# Designing a nanobody against UPF0235 protein EYC69_13265

The target is UPF0235 protein EYC69_13265 from Bacteroidota, or possibly one domain of it.

Target sequence: MTLFVRIKPNQRLDLIERVNNEWQIRLKAPAVDGKANDHLLTFLSQVLNLPKAAILIKRGHSSRMKYLEINATTDYVLGKLEALVNE

Starting nanobody, numbered sequentially along the chain: EVQLVESGGGLVQPGGSLRLSCAASGRYISQLTFGWFRQAPGKGRELVASIGILDGSTYYPDSVEGRFTISRDNAKRMVYLQMNSLRAEDTAVYYCAARGILTPPDEYDYWGQGTQVTVSS

Co-folded model of the target and the binder:
Amino acid sequence: MTLFVRIKPNQRLDLIERVNNEWQIRLKAPAVDGKANDHLLTFLSQVLNLPKAAILIKRGHSSRMKYLEINATTDYVLGKLEALVNE
Amino acid sequence: EVQLVESGGGLVQPGGSLRLSCAASGRYISQLTFGWFRQAPGKGRELVASIGILDGSTYYPDSVEGRFTISRDNAKRMVYLQMNSLRAEDTAVYYCAARGILTPPDEYDYWGQGTQVTVSS
Repeated sequence: MTLFVRIKPNQRLDLIERVNNEWQIRLKAPAVDGKANDHLLTFLSQVLNLPKAAILIKRGHSSRMKYLEINATTDYVLGKLEALVNE
Repeated sequence: EVQLVESGGGLVQPGGSLRLSCAASGRYISQLTFGWFRQAPGKGRELVASIGILDGSTYYPDSVEGRFTISRDNAKRMVYLQMNSLRAEDTAVYYCAARGILTPPDEYDYWGQGTQVTVSS
């Protein structure tokens, strides 16, 4: 499935939120190239209980706006993400 | 602005049971790992239970395995520690703590003020 996310680096906590019908991920990692991208993949891997190899940055490697290809069903991914934000 | 408030501490006899509660306030509590720590006088803090995000896996050190059970109720924003078969060495201040999923397990981000548990013998 394809997931579009907005990245906010240099935050106090790693978390995902739903803002104006967009997925937004806050990361503690600095806004430095490969470090923020690796931190993002690690975060999603743990939140979704998927291997990092199942999560690819398809577009936006140098952008805060990223398109991700995730090797799982839409229902699985959105079900997990909805459970995290609807508390 | 995550805040943690422990309750349920008190005096209990050896072999007794006690249930600690941790009320969590703030946003996105379901995205936090929770732990219970204890600190006896003159000793360092010791992790005695942890529970991952959502219905995540639990961890216990050997000293409390089989006697302590951590649980969480995300709808009520509560974390619990059920303590059974209590011993004198369980006497300590017990702290609820929380960390983000990527925070190292020895670096908890948020802490409560603690609740005293005394096992009299």

All structures and binding effects here are predicted by computation, not measured.

## Trial 1: L54I

The predicted affinity of the L54I variant, set against the starting design (our first template), comes out about even. In CDR2, L54 rests on the target's helical residues A83 and L84, whereas isoleucine lies against the target's Q46 and N49. The two side chains are equal in size but branch differently, and one set of contacts seems to substitute for the other. The template keeps leucine.

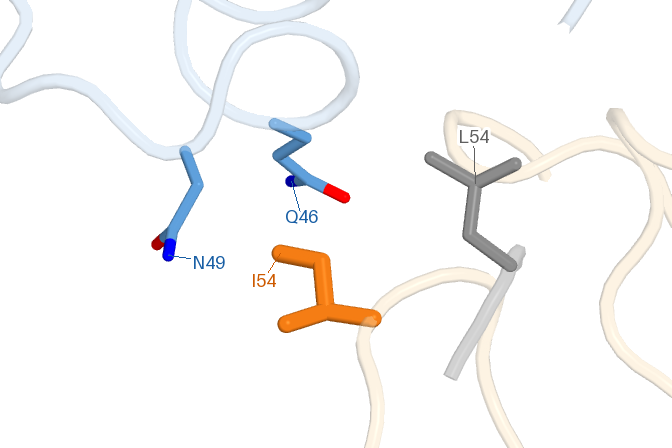
L54I near the target's Q46 and N49, with the old binder laid onto the new pose, the old side chain in gray, the new one in orange and target residues in blue. In every panel, a dashed line is a polar contact in that particular model; the text follows the consensus of the predictions, so the two can differ.

## Trial 2: Q31I

Q31I on the target: a probable large impairment. Q31, in CDR1, packs against the target's L15, I16 and L84 and hydrogen-bonds to the backbone of the last two. Isoleucine suits hydrophobic neighbors, but it has no amide to make those bonds, which may be why the variant finds no reliable binding position. Q31 stays.

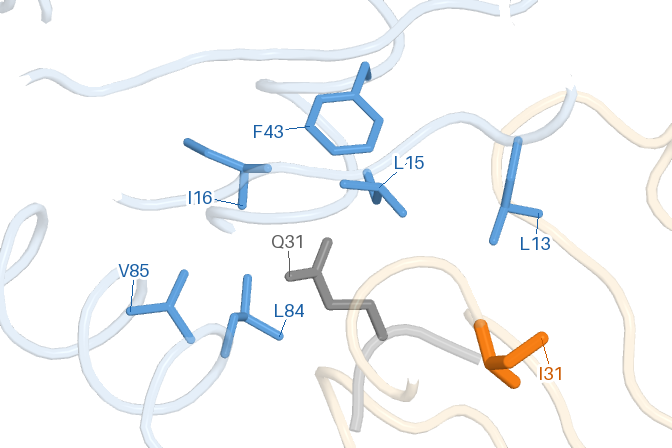
Q31I laid onto the earlier design's pose, with target residues including L15, I16 and L84.

## Trial 3: I101S

Once I101S is introduced, the nanobody is predicted to become a weaker binder. I101, in CDR3, covers F43, Q46 and V47 on a target helix. Serine gives up this packing for a hydrogen bond to Q46. A small polar group is probably poor compensation on such a hydrophobic patch, and the template retains isoleucine.

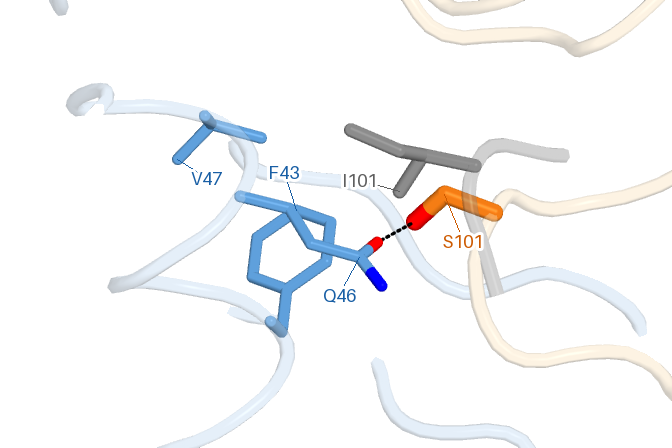
I101S with the target's F43, Q46 and V47.

## Trial 4: G100N

With G100N, the binder is expected to bind about as tightly as before. G100, in CDR3, only grazes the target's L13. Asparagine packs against the target's D14 and hydrogen-bonds to its backbone. Elsewhere, however, the binder's S30 loses its hydrogen bond to the target's L84 backbone and its contact with E87, and the binder's L102 leaves the target's T42. Gains and losses appear to cancel, and the mutation is not kept.

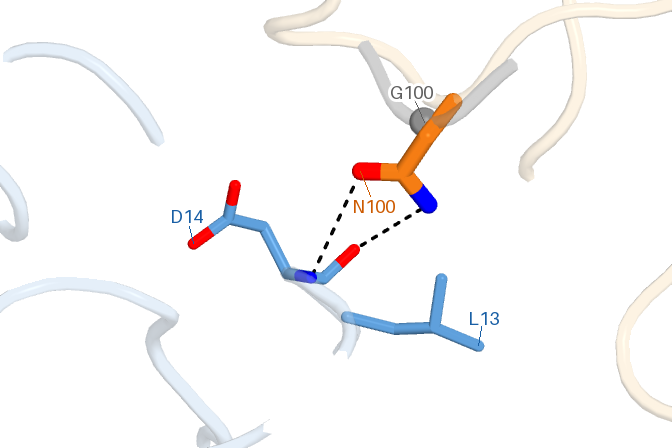
G100N beside the target's L13 and D14.

## Trial 5: Q31G

The computed affinity of the Q31G variant falls far behind the template's. Glycine removes the CDR1 side chain altogether, and with it the means to pack on the target's L15, I16 and L84 and reach their backbone. No dependable complex emerges. Since glycine takes up less room, crowding alone is unlikely to explain this position's sensitivity. Q31 is retained.

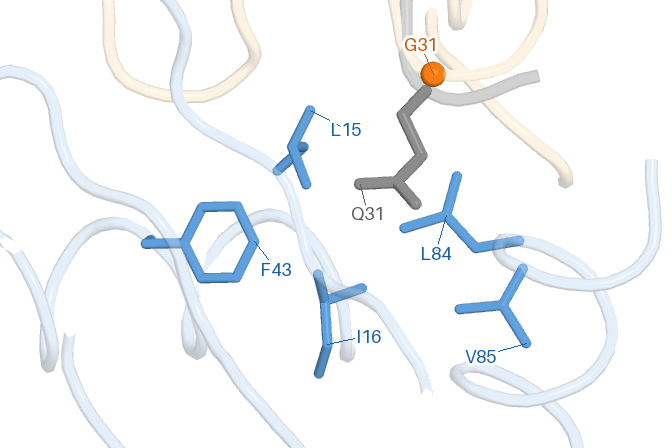
Q31G with target residues including L15, I16 and L84.

## Trial 6: L102G

For L102G, the prediction is a severe impairment of binding. L102, in CDR3, sits against the target's loop residue D14 and helical residues H39, T42 and F43. Glycine cannot fill that space and also tends to loosen a loop. The variant's placement on the target becomes uncertain, suggesting that the leucine is an anchor. It stays in the template.

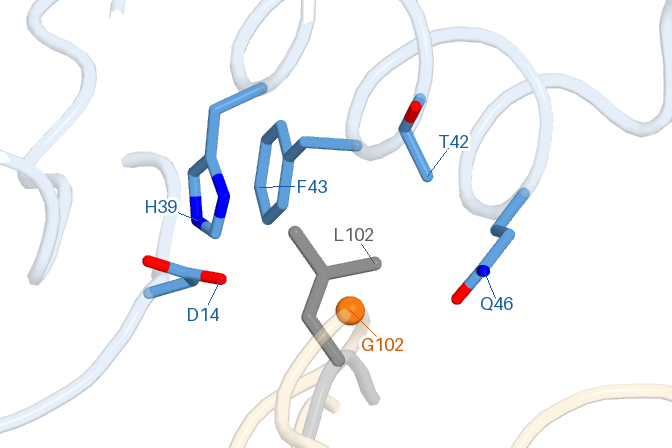
L102G with the target's D14, H39, T42, F43 and Q46.

## Trial 7: R27T

Once R27T is introduced, the nanobody is modelled as a tighter binder. R27, in CDR1, holds a positive charge close to the target's R26, which is also positive. Threonine is short and neutral, and merely brushes the target's E87. The benefit probably comes from relieving repulsion, and it holds even though the binder's L102 loses contact with the target's D14. R27T enters the template.

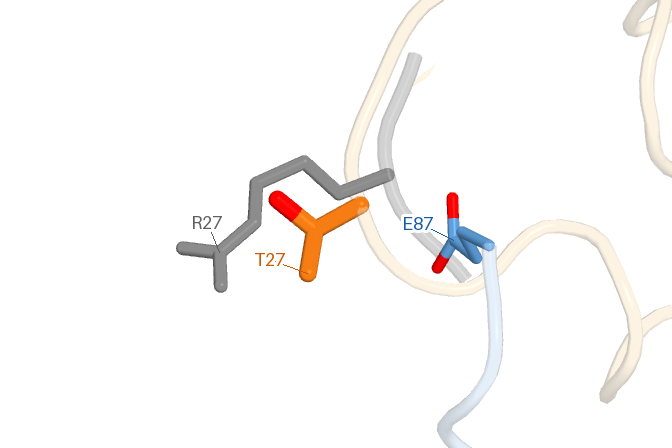
R27T near the target's E87.

## Trial 8: S30A

With S30A, the binder is expected to bind more tightly. In the starting design this CDR1 serine hydrogen-bonds to the target's L84 backbone, but in the current template it only skims A83, L84, N86 and E87. Alanine stays in light contact with A83 and L84. A hydroxyl without a steady partner may be a liability beside these nonpolar residues, though the contacts alone do not establish that. S30A joins R27T in the template.

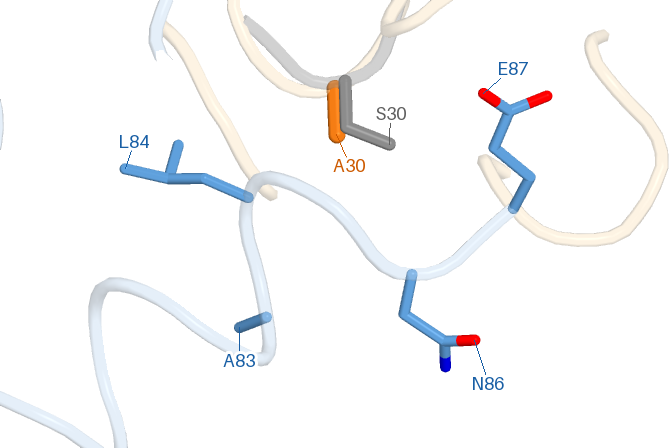
S30A with the target's A83, L84, N86 and E87.

## Trial 9: T33N

The predicted affinity of the T33N variant comes out far behind the template's. Neither side chain makes lasting contact with the target from this CDR1 position. The losses lie elsewhere: the binder's I53 and I101 both leave the target's V47, and the binder's L54 leaves the target's A83. Threonine may help hold the neighboring loops in their binding arrangement, and it is kept.

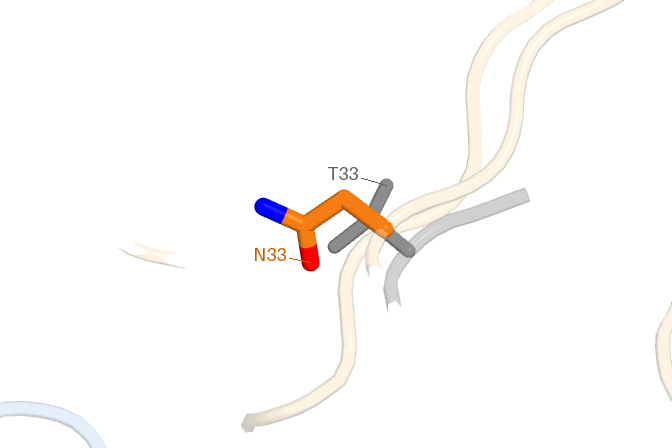
T33N, with no target residue close enough to be drawn.

## Trial 10: F34M

F34M on the target: a probable impairment. This CDR1 position also has no steady target contact, before or after. The binder's N74 picks up contact with the target's E87, but in CDR2, I53 and L54 lose the target's V47 and A83, respectively. Replacing a rigid ring with a flexible chain may change how the loops are supported. The template keeps F34.

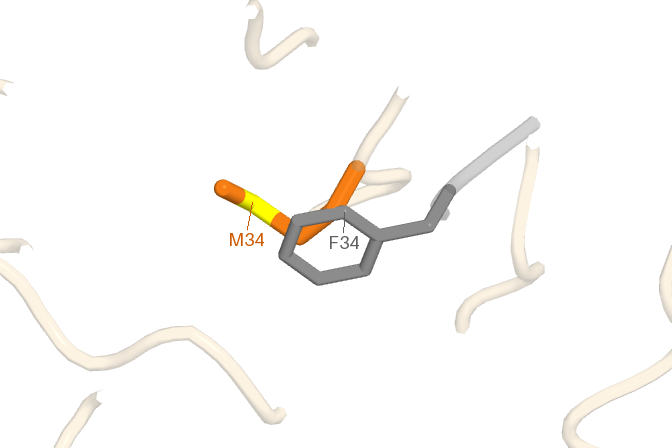
F34M, with no target residue within drawing range.

## Trial 11: G100S

Once G100S is introduced, the nanobody is predicted to bind more weakly. Where this CDR3 glycine hardly reaches the target's L13, serine packs against it and hydrogen-bonds to D14. The binder's T103 also gains a hydrogen bond to the target's K28. These additions do not explain the decline. As with asparagine earlier, a side chain here adds contacts without a predicted benefit, so glycine remains.

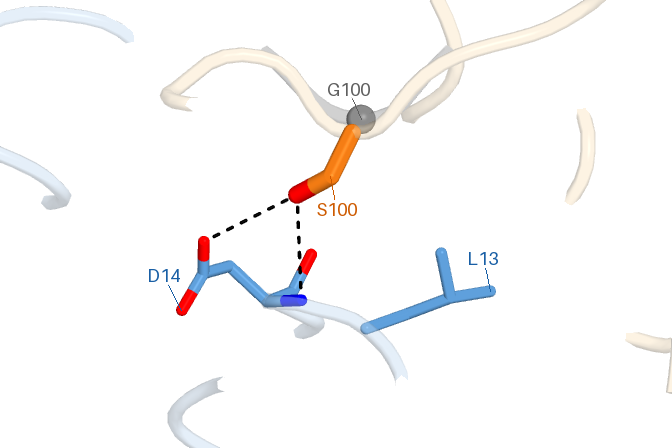
G100S beside the target's L13 and D14.

## Trial 12: Q31R

With Q31R, the binder is expected to bind far less tightly, and it has no convincing placement on the target. Arginine can donate hydrogen bonds, but it brings extra length and a charge among the target's L15, I16 and L84. Taken with isoleucine and glycine, this suggests that the site needs glutamine's particular reach and neutral amide to bond to the I16 and L84 backbone. Q31 stays.

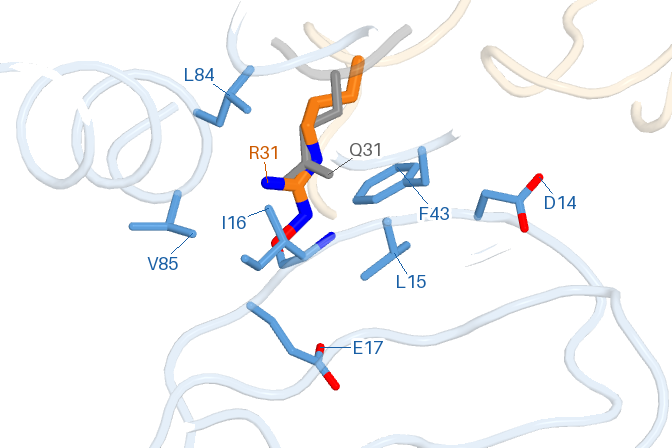
Q31R with target residues including L15, I16, E17 and L84.

## Trial 13: I53V

The modelled affinity of the I53V variant comes out behind the template's. I53, in CDR2, packs on the target's V47. Valine, one carbon shorter, loses that contact and only grazes the target's L84. Lost packing may contribute, but a single substitution cannot show that this contact is necessary. The mutation is dropped.

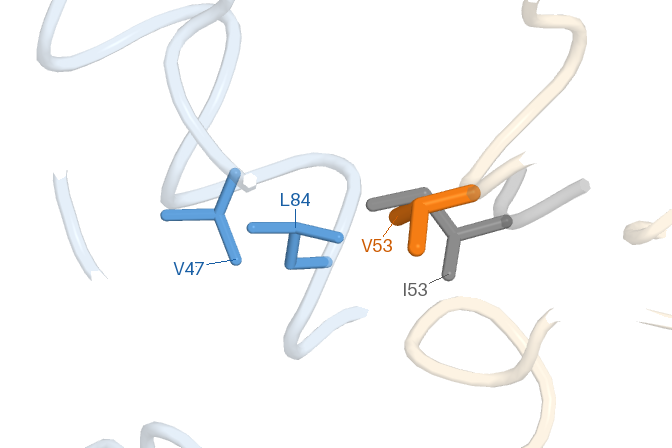
I53V with the target's V47 and L84.

## Trial 14: L54I

L54I, now on the template carrying R27T and S30A, is a probable impairment. The CDR2 side chain again moves off the target's A83 and L84, but this time it packs only on Q46, and the binder's I53 also loses the target's V47. That poorer exchange may explain why a mutation predicted to be neutral in trial 1 now carries a cost. Leucine is retained.

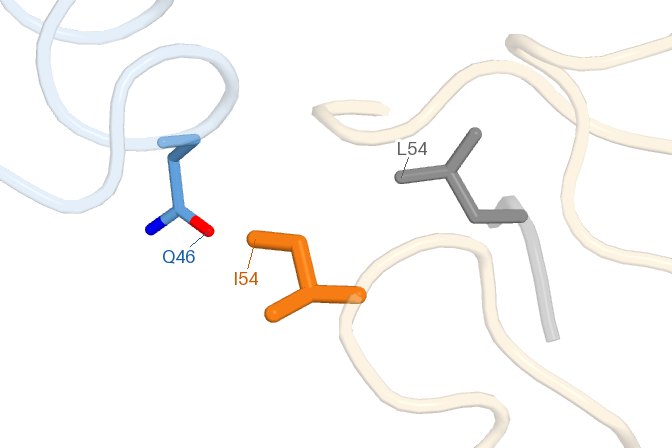
L54I near the target's Q46, with the old binder laid onto the new pose.

## Trial 15: I53A

Once I53A is introduced, the nanobody becomes a tighter binder in the prediction. Alanine gives up this CDR2 position's packing on the target's V47 and makes no steady contact of its own. Around it, the interface rearranges. The backbone of the binder's I29 and A30 forms hydrogen bonds to the target's E87. The binder's L54 moves from the target's A83 and L84 to Q46, and its I101 leaves the target's F43.

Valine and alanine both lose V47, so that loss cannot by itself decide the outcome. Alanine may free enough room for a better overall fit, while valine remains too bulky to allow it. I53A is carried into the template.

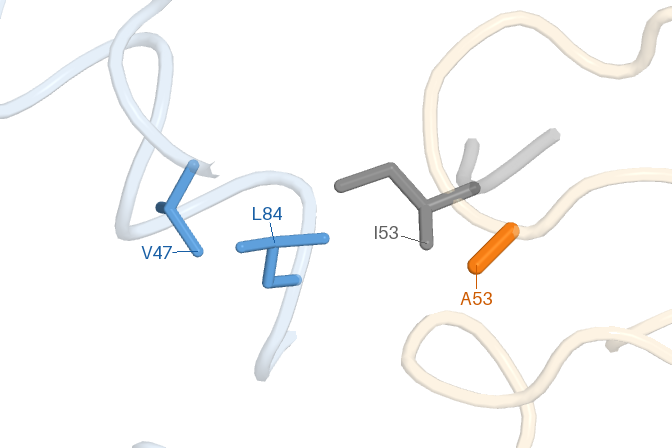
I53A with the target's V47 and L84.

## Trial 16: F34M

With F34M on this updated template, the binder is expected to bind less tightly. CDR1 position 34 still has no lasting target contact. The binder's L54 trades the target's Q46 for L84, its I101 regains the target's F43, and its Y110 meets the target's L13. These shifts offer no clear explanation, but a decline on two templates supports a structural role for F34, which stays.

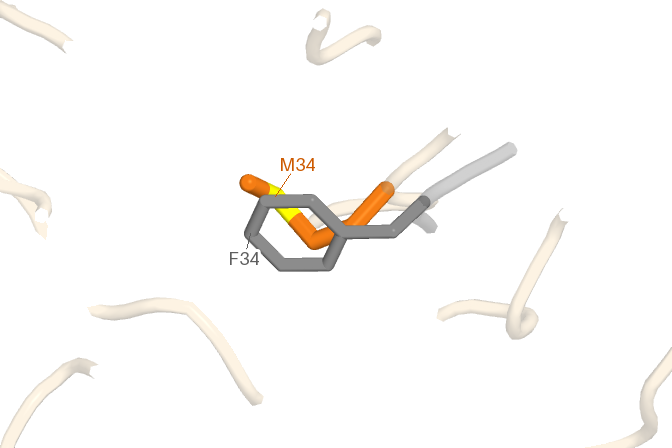
F34M, with no target residue near enough to appear.

## Trial 17: L102Y

The predicted affinity of the L102Y variant comes out far behind the template's. In CDR3, L102 now packs on the target's H39, T42, F43 and Q46. Tyrosine keeps H39 and T42 and reaches D14, but loses F43 and Q46. The binder's Y110 gains the target's L13, while its Y28 packing and A30 backbone bond to the target's E87 disappear, as does its L54 contact with Q46. Glycine and tyrosine both fare poorly here, suggesting a site fitted to leucine's size and shape. L102 remains.

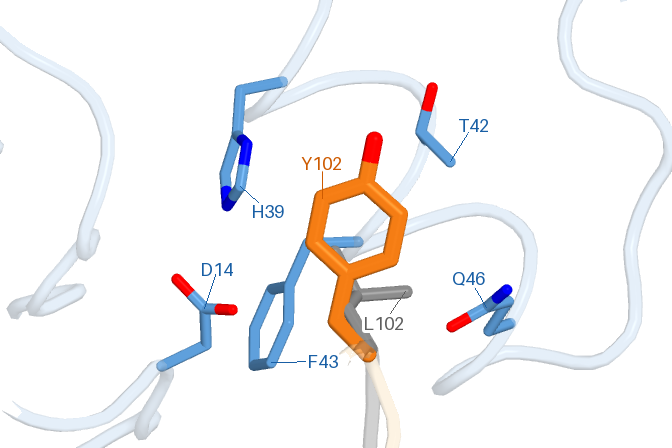
L102Y with the target's D14, H39, T42, F43 and Q46.

## Trial 18: T103W

T103W on the target: a probable impairment. T103, in CDR3, is only in light contact with the target's K28. With tryptophan, the backbone at this position hydrogen-bonds to the target's Q46, and the binder's I101 regains the target's F43. The contacts do not account for the result, although the large ring finds no packing partner on the target and may disturb the loop. Threonine is kept.

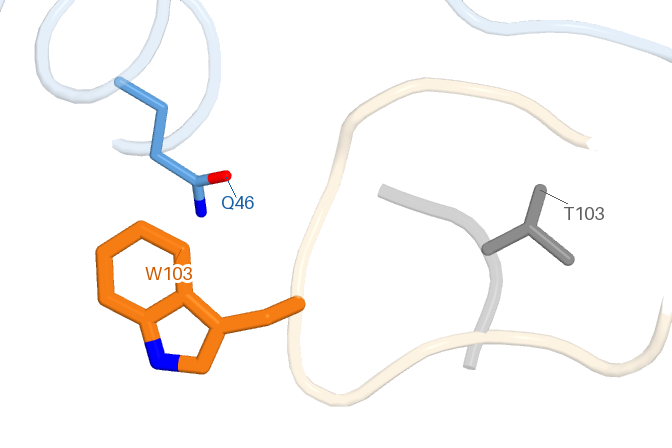
T103W near the target's Q46, with the old binder laid onto the new pose.

## What this target wants from a binder

The best design is the template from trial 15, carrying R27T, S30A and I53A. It is predicted to bind far better than the starting nanobody, and its interface is modelled with confidence.

Final sequence: EVQLVESGGGLVQPGGSLRLSCAASGTYIAQLTFGWFRQAPGKGRELVASIGALDGSTYYPDSVEGRFTISRDNAKRMVYLQMNSLRAEDTAVYYCAARGILTPPDEYDYWGQGTQVTVSS

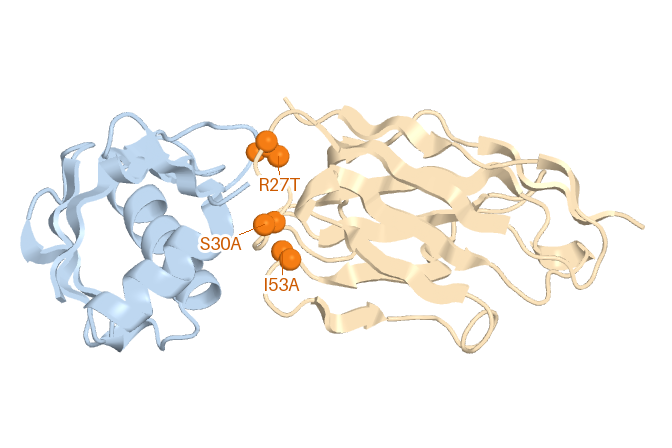
The whole final complex, with the target in pale blue, the binder in pale orange and the side chains that differ from the start as orange spheres.

The predictions favor two anchors on the binder. Position 31 calls for glutamine, which packs among the target's L15, I16 and L84 while hydrogen-bonding to the I16 and L84 backbone. Position 102 calls for a medium-sized hydrophobic side chain, here leucine, against the target's H39, T42, F43 and Q46.

Around these anchors, the binder's Y28 covers the target's L15, E17, V85 and E87, its L32 packs on the target's L13, and its L54 on the target's Q46. The target's E87 also takes hydrogen bonds from the binder's backbone at 29 and 30 and forms a salt bridge with framework residue R77. The binder's D109 pairs with the target's K28. Of these supporting side chains at 28, 32, 54, 77 and 109, only L54 is tested by substitution, and isoleucine offers no predicted gain.

Elsewhere on the binder, the predictions favor a neutral residue at 27, alanine at 30 and 53, and glycine at 100. Isoleucine is preferred to serine at 101, at least in the starting design. T33 and F34 are best preserved, probably because they support the loops. The predictions argue against placing positive charge near the target's R26, replacing either anchor, putting tryptophan at binder position 103, or judging a mutation by its added contacts alone.